Q: The target is large ribosomal subunit protein eL22: MSRGGSAGPAGAKGGKKKGATTFTIDCSKPVEDKIMDIASLEKFLQERIKVAGGKPGALGDAVTVSRDKNKITVTSEGPFSKRYLKYLTKKYLKKHNVRDWLRVIASNKERNVYELRYFNIAEKEGEEEE

The starting antibody Fv, numbered sequentially along its heavy (HC) and light (LC) chains, is: VH: EVQLVQSGAEVKKPGASVKVSCKASGYIFTGDIIHWVRQAPGQGLEWIGGILANRGIPYYRRKFQGRVTMTADTSTSTVYMELSSLRSEDTAVYYCARAVPTRGRLVGTFLYWGQGTLVTVSS VL: DVQVTQSPSSLSASVGDRVTITCRSSQSLDDSILPTSLSWYLHKPGKAPQLLIYDASNRASGVPDRFSGSGSGTDFTLTISSLQPEDFATYYCLQLSQRPFTFGQGTKVEIK

Folding the sequences together gives this model.
């Protein structure tokens, strides 16, 4: 991966090797149904994300958690696992007692996007644990 | 203003099933979770499970899994709880309750309750 | 599962007395982000339970100010500052922190 945002002249190599990565959690469905408060998830992630070697919530300049309408955006300047974001999101859903209705599903349209989707009744058979 | 009205008392024999209804009035189901709680004679309150009414997705306490079914009919603003393979210890007053959110919790407390439905299981 | 245990199981008191009921959970109900999810209910025979206190200390709308709740962690208290004739009932605490949601066994308050 290269580009480094290489913005000009500055786009030459010399500095950082790679740009920020952005991940999204699309919470539209549960938020529109009023069974989820998007600000609550934003705050949970801000307080629980660990950056390498740091305490939970000590994000510094490395990770930014924000919201845009019914979506959470997590932008990381360094290594950050999409799977770690899924884990934290599942933990949030369990803590709010909505895990039985909502799944965290990778979008089939866009990489680095999760969607919160309701269970399909046919898919509910004992499959879900983590 | 918000009312939950339950179906009437039932008398059943062991092994039968019972289906209790809970009709909401004064609002439209919009992400409500309706819970079911029972109280057997001389006992305390016991939570059975709940249903996300507008999606029809239930969650059951493990003790009742396999015997309880909760459904919702949004066109009539009604939820149902069916308990099968009844035993004498299932004799109880069954309540539906609407969970309301409190600061960041979707299931913050049970504010609105139905009037209760007595189910008696006797031979 | 989180268990909650009430004390006492029953009590007798006179009108005007201060009454204290405790609820102890088997696990802390504290959370760094979410309010403590402990509610208190009043239940009379033939009637639906009535919410008194939610989130440990918040009085529900229309509930007289003689009812108050306090506590955190594992220990919670419902206090009736001056017992009235209409307060004889069975009182229940309920934890809504994690499923299964569990009630205390109840405290019956009898008026002499």
């Amino acid at each position: 991966m290269s580009r480094g945002g290489s913005a000009g002249p500055a786009g030459a190599k010399g500095g950082k090797k790679k740009g920020a990565t952005t991940f999204t959690i699309d919470c539209s469905k549960p938020v529109e149904d009023k069974i989820m408060d998007i600000a609550s998830l934003e705050k949970f992630l801000q307080e629980r994300i660990k950056v390498a070697g740091g305490k939970p919530g000590a994000l510094g300049d490395a990770v930014t958690v924000s919201r845009d309408k019914n979506k959470i955006t997590v932008t990381s300047e360094g290594p950050f696992s999409k799977r770690y974001l899924k884990y934290l999101t599942k933990k949030y859903l369990k803590k709010h007692n909505v895990r039985d209705w909502l799944r965290v599903i990778a979008s089939n349209k866009e990489r680095n996007v999760y969607e919160l989707r309701y269970f399909n009744i046919a898919e509910k058979e004992g499959e879900e644990e983590e | 203003e918000v009312q939950l009205v339950q179906s009437g008392a039932e008398v059943k024999k062991p092994g039968a099933s019972v289906k209790v209804s809970c009709k909401a009035s004064g609002y439209i189901f919009t992400g409500d979770i309706i819970h079911w709680v029972r109280q057997a004679p001389g006992q305390g309150l016991e939570w059975i499970g709940g249903i996300l009414a507008n999606r029809g997705i239930p969650y059951y306490r493990r003790k009742f899994q396999g015997r309880v079914t909760m459904t919702a009919d949004t066109s009539t603003s009604t939820v149902y709880m069916e308990l099968s393979s009844l035993r004498s210890e299932d004799t109880a007053v069954y309540y539906c309750a609407r969970a309301v959110p409190t600061r960041g919790r979707l299931v913050g407390t049970f504010l609105y309750w139905g009037q209760g439905t007595l189910v008696t299981v006797s031979s | 599962d989180v268990q909650v245990t009430q004390s006492p199981s029953s009590l007798s008191a006179s009108v005007g007395d201060r009454v204290t009921i405790t609820c102890r959970s088997s696990q802390s109900l504290d959370d760094s982000i979410l309010p403590t999810s402990l509610s208190w209910y009043l239940h009379k025979p033939g009637k639906a339970p009535q919410l008194l206190i939610y989130d440990a200390s918040n009085r529900a709308s229309g509930v007289p100010d003689r009812f108050s709740g306090s506590g955190s962690g594992t220990d919670f208290t419902l206090t009736i500052s001056s017992l009235q004739p209409e307060d004889f009932a069975t009182y229940y605490c309920l934890q809504l922190s994690q499923r299964p949601f569990t009630f205390g066994q109840g405290t019956k308050v009898e008026i002499k």

A: None of these binders has been made or tested; all structures and binding effects are predictions.

Q: How does HC Gly31Arg + Ile57Met change binding to the target?

A: It leaves predicted binding about as is, so the starting design remains the current lead. There, HC Gly31 grazes target Asp33 and Ile35, while HC Ile57 rests against target Trp101 and Tyr118, with a backbone hydrogen bond to Trp101. The candidate cannot be placed reliably, so its contacts are unknown.

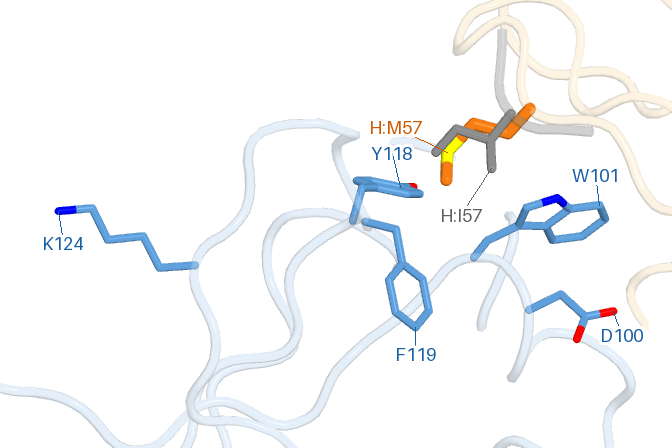
HC Ile57Met, old side chain gray and new orange, with target residues including Trp101 and Tyr118 in blue. The close-ups each come from a single predicted structure, whose polar contacts are dashed; the text goes by what most predictions agree on, which may be fewer bonds.

Q: What verdict would you give HC Ile57Lys + HC Leu106Tyr + LC Ile33Phe?

A: Unfavourable; predicted binding goes down. In the current lead, HC Leu106 touches target Ile35 and Val98, and LC Ile33 meets target Phe44 and Glu47. Larger rings there, or a charge at HC 57, may fit poorly, but no dependable structure shows this.

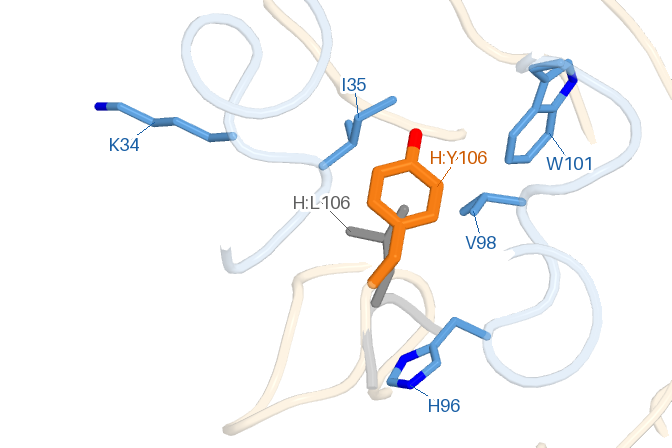
HC Leu106Tyr with target Ile35, His96 and Val98.

Q: Is binding preserved with HC Arg55Asn + Ile57Trp + Tyr59Arg?

A: No, it is predicted to fall. HC Arg55 normally forms a salt bridge with target Asp33, and HC Tyr59 lies against target Asp100. Neutral asparagine cannot keep that bridge, which may contribute, though the new arrangement is uncertain.

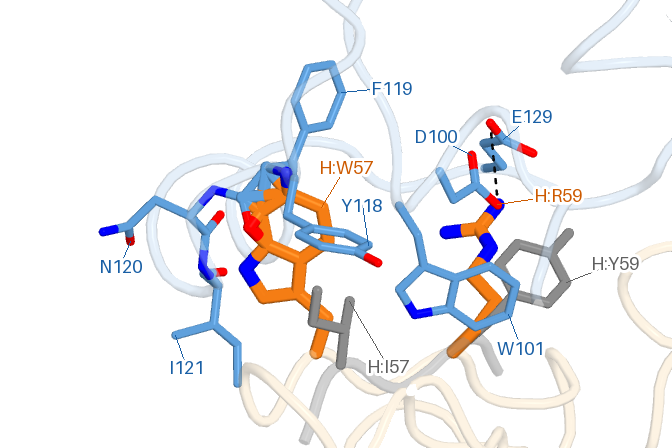
HC Ile57Trp + Tyr59Arg with target Asp100, Trp101 and Tyr118.

Q: What does HC Ile57Lys + LC Arg99Thr do to binding?

A: It erodes predicted binding. LC Arg99 hydrogen-bonds to the backbone of target Asn97 and pairs with target Asp100. Threonine gives up that charge, while lysine brings one to a position facing aromatic rings. Without a trustworthy pose, their effects remain unclear.

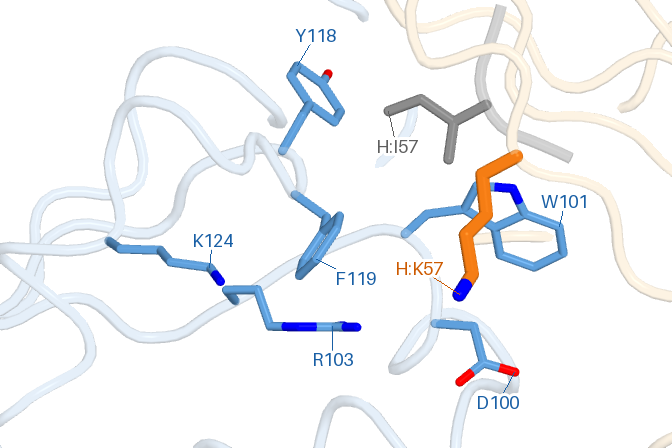
HC Ile57Lys with target Trp101, Arg103 and Tyr118.

Q: What is your verdict on HC Arg55Phe + Ile57Glu?

A: Unfavourable; computed binding drops. The new contacts are unresolved, but phenylalanine cannot form the salt bridge to target Asp33, and glutamate probably suits target Trp101 and Tyr118 less than isoleucine does.

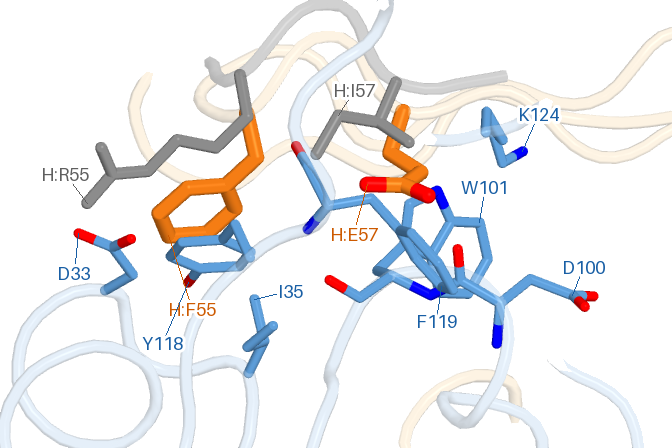
HC Arg55Phe + Ile57Glu, overlaid on the earlier pose, with target Asp33, Trp101 and Tyr118.

Q: Does binding hold with HC Ile33Met + Tyr59Val + Leu106Phe?

A: Yes, it is essentially preserved in the prediction, and the current lead stays. HC Met33 still touches target Trp101, and HC Phe106 still meets target Ile35 and Val98. HC Val59 keeps target Asp100 and adds Trp101. The replacements seem to do much the same job as the originals.

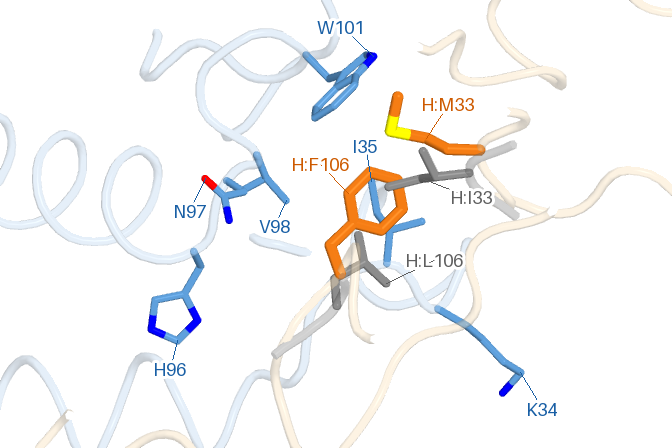
HC Ile33Met + Leu106Phe with target Ile35, Val98 and Trp101.

Q: Explain briefly how HC Thr102Val + LC Phe101Met changes binding.

A: It boosts predicted binding, and this candidate becomes the current lead. HC 102 has no lasting target contact before or after, and LC Met101 only brushes target Asn97, where phenylalanine sits closely. These contacts do not explain the gain, which may come from a shift in pose. HC His35 now reaches target Trp101 and LC Asp31 pairs with target Lys91, while HC Leu106 leaves target Ile35 and Val98.

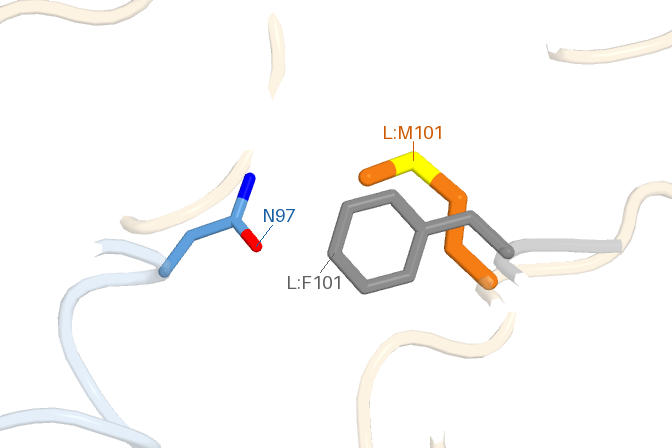
LC Phe101Met with target Asn97, the old binder overlaid on the new pose.

Q: How would you judge LC Ile33Phe + Ser97Arg?

A: Very unfavourable; predicted binding falls sharply. LC Ile33 sits among target Phe44, Arg48, Tyr87 and Leu88, and LC Ser97 has a backbone hydrogen bond to target Lys94. A ring might crowd the first site and arginine might repel the lysine, but no reliable pose emerges.

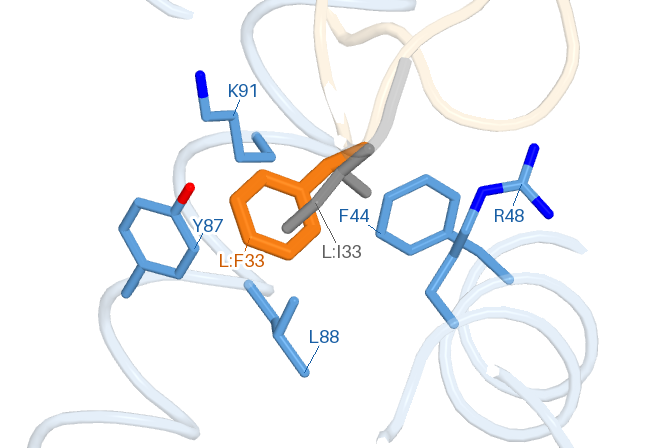
LC Ile33Phe, overlaid on the earlier pose, with target Phe44, Arg48, Tyr87 and Leu88.

Q: Is binding retained with HC Thr30Val + HC Ile57Val + LC Ser97Phe?

A: No, it is predicted to be much weaker. In the current lead, HC Thr30 skims target Asp33 and Lys34, HC Ile57 meets target Trp101 and Tyr118, and LC Ser97 bonds to target Lys94. The candidate's placement is uncertain, so contacts cannot explain the loss.

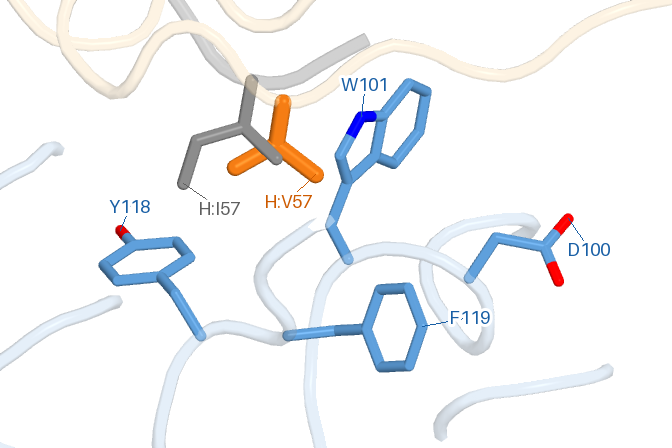
HC Ile57Val with target Trp101, Tyr118 and Phe119.

Q: How does LC Ser97Phe + Arg99Thr affect binding?

A: It weakens modelled binding. LC Phe97 loses serine's backbone hydrogen bond to target Lys94. LC Thr99 trades the salt bridge with target Asp100 for hydrogen bonds to Asp100 and Asn97, and HC His35 leaves target Trp101. Every bulky replacement at LC 97 so far accompanies a loss, suggesting limited room there.

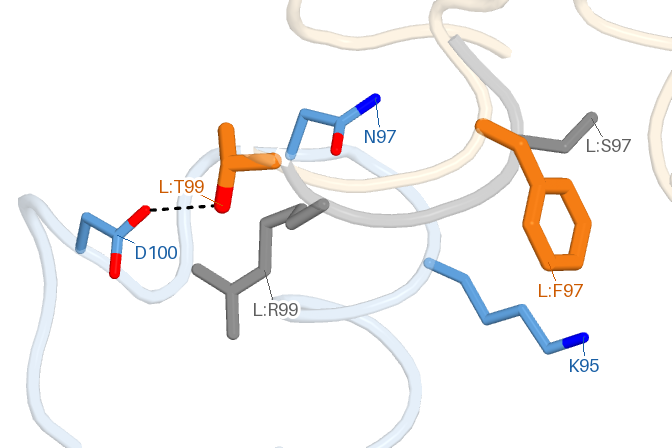
LC Ser97Phe + Arg99Thr with target Lys95, Asn97 and Asp100, the old binder overlaid on the new pose.

Q: What verdict goes to HC Gly31Phe + HC Leu106Gly + LC Arg99Thr?

A: Favourable; predicted binding rises, and all three mutations enter the current lead. HC Gly31 offers only a backbone hydrogen bond to target Asp33, whereas phenylalanine, in a shifted pose, nestles among target Ile35, Met36, Tyr92, His96, Val98 and Leu102. HC Gly106 exchanges leucine's contact with target His96 for a backbone bond to Lys95, and LC Thr99 hydrogen-bonds to target Asp100 in place of the salt bridge. Covering the largely hydrophobic patch plausibly helps, though no mutation is isolated.

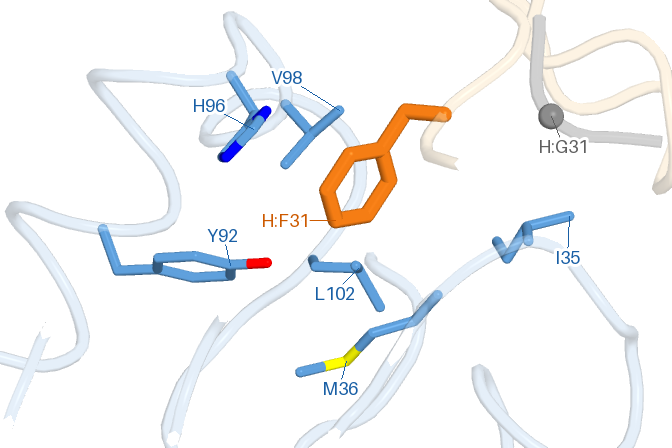
HC Gly31Phe with target Ile35, Met36, Tyr92 and Val98, the old binder overlaid on the new pose.

Q: Is binding preserved with HC Thr30Val + HC Val107Lys + LC Leu34Ile?

A: No, predicted binding is greatly reduced. HC Val30 loses threonine's faint contacts, HC 107 moves from target Lys95 to His96 and Asn97, and LC 34 lets go of target Phe44. The pose shifts, pulling HC Phe31 off target Ile35, Met36 and Tyr92, which may be the main cost.

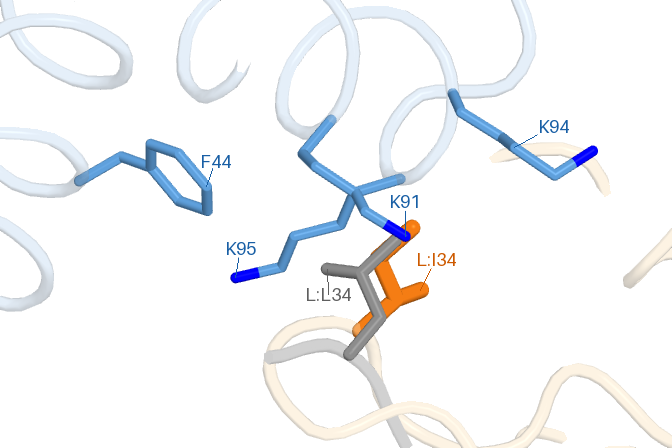
LC Leu34Ile with target Phe44, Lys91, Lys94 and Lys95.

Q: How does HC Tyr27Pro + Ile33Tyr + Tyr59Asn change binding?

A: It severely erodes predicted binding. In the current lead, HC Tyr27 has no stable target contact, HC Ile33 meets target Val98 and Trp101, and HC Tyr59 lies against target Asp100, Trp101 and Lys124. Disturbed packing around the tryptophan is a plausible cause, but the new pose is uncertain.

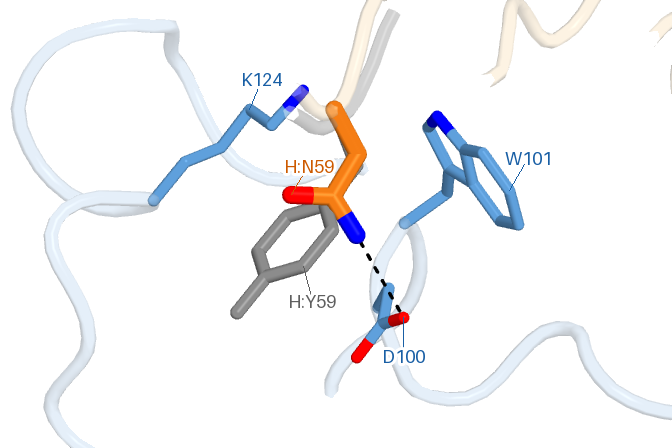
HC Tyr59Asn with target Asp100, Trp101 and Lys124.

Q: What verdict would you give HC Ile57Val + HC Val107Lys + LC Leu34Ile?

A: Favourable; predicted binding goes up, making this the current lead. HC Val57 keeps the backbone bond to target Trp101 and the Tyr118 contact, and leans on Phe119 instead of Trp101. HC 107 moves from target Lys95 to His96, while LC Ile34 retains target Lys94 and Lys95 but leaves Phe44 and Lys91. HC His35 and Trp47 close on target Trp101, and HC Thr30 settles against target Ile35.

The earlier candidate HC Thr30Val + HC Val107Lys + LC Leu34Ile shares two of these mutations, so the difference lies in keeping HC Thr30, adding HC Val57, or both.

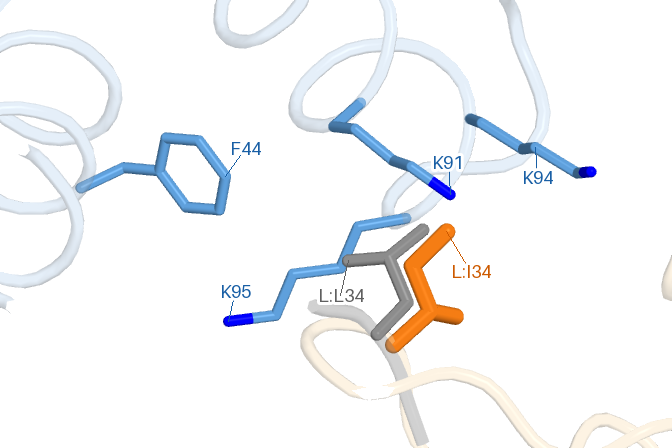
LC Leu34Ile with target Phe44, Lys91, Lys94 and Lys95.

Q: Does binding hold with HC Tyr59Asp + HC Gly108Glu + LC Ser97Asp?

A: No, computed binding falls steeply. LC Asp97 adds a salt bridge to target Lys94, and HC Glu108 hydrogen-bonds to target Lys95, His96 and Asn97, where glycine only grazes Asn97. However, HC Asp59 puts a negative charge beside target Asp100 and loses tyrosine's contact with Phe119. Repulsion and lost packing probably outweigh the new bonds.

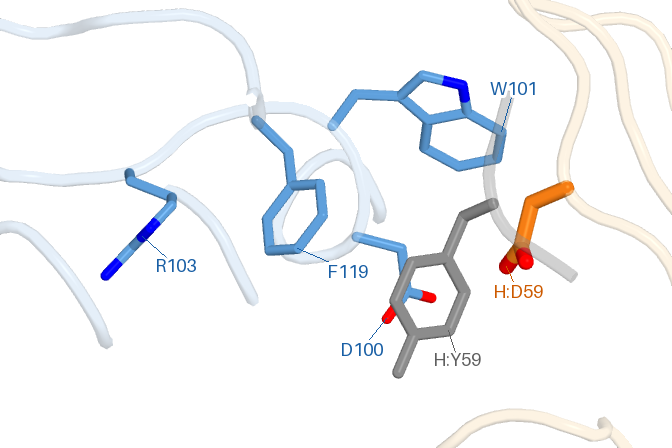
HC Tyr59Asp with target Asp100, Trp101 and Phe119.

Q: Which design is best overall?

A: The one carrying HC Gly31Phe + Ile57Val + Thr102Val + Leu106Gly + Val107Lys and LC Leu34Ile + Arg99Thr + Phe101Met, predicted to bind far better than the start: VH: EVQLVQSGAEVKKPGASVKVSCKASGYIFTFDIIHWVRQAPGQGLEWIGGILANRGVPYYRRKFQGRVTMTADTSTSTVYMELSSLRSEDTAVYYCARAVPVRGRGKGTFLYWGQGTLVTVSS VL: DVQVTQSPSSLSASVGDRVTITCRSSQSLDDSIIPTSLSWYLHKPGKAPQLLIYDASNRASGVPDRFSGSGSGTDFTLTISSLQPEDFATYYCLQLSQTPMTFGQGTKVEIK

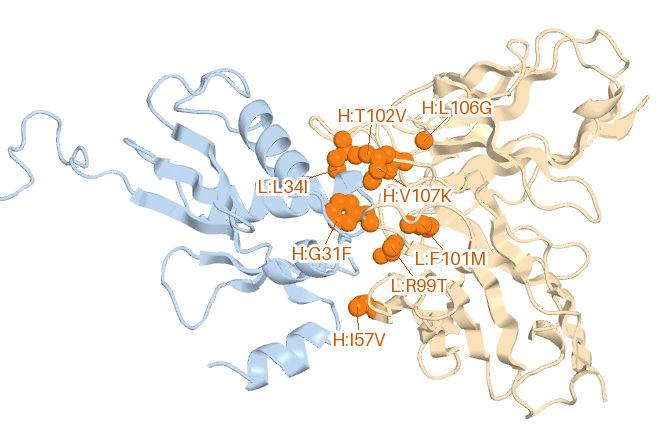
The final complex, target pale blue and binder pale orange, with changed side chains as orange spheres.

Q: What does this target want from a binder?

A: The predictions favour an aromatic ring at HC 31 against target Ile35, Met36, Tyr92 and Val98, with HC Thr30 alongside. They favour surrounding target Trp101 with HC Ile33, His35, Trp47, Leu52 and Tyr59, and a branched hydrophobic residue at HC 57 beside target Tyr118.

The favoured polar pairings are HC Arg55 with target Asp33, LC Asp31 with target Lys91, LC Ser97 with target Lys94 and LC Thr99 with target Asp100.

The predictions disfavour charge at HC 57 or 59, replacing HC Arg55, valine at HC 30, phenylalanine at LC 33 and bulk at LC 97. Since the mutations all come in combinations, each preference is an inference.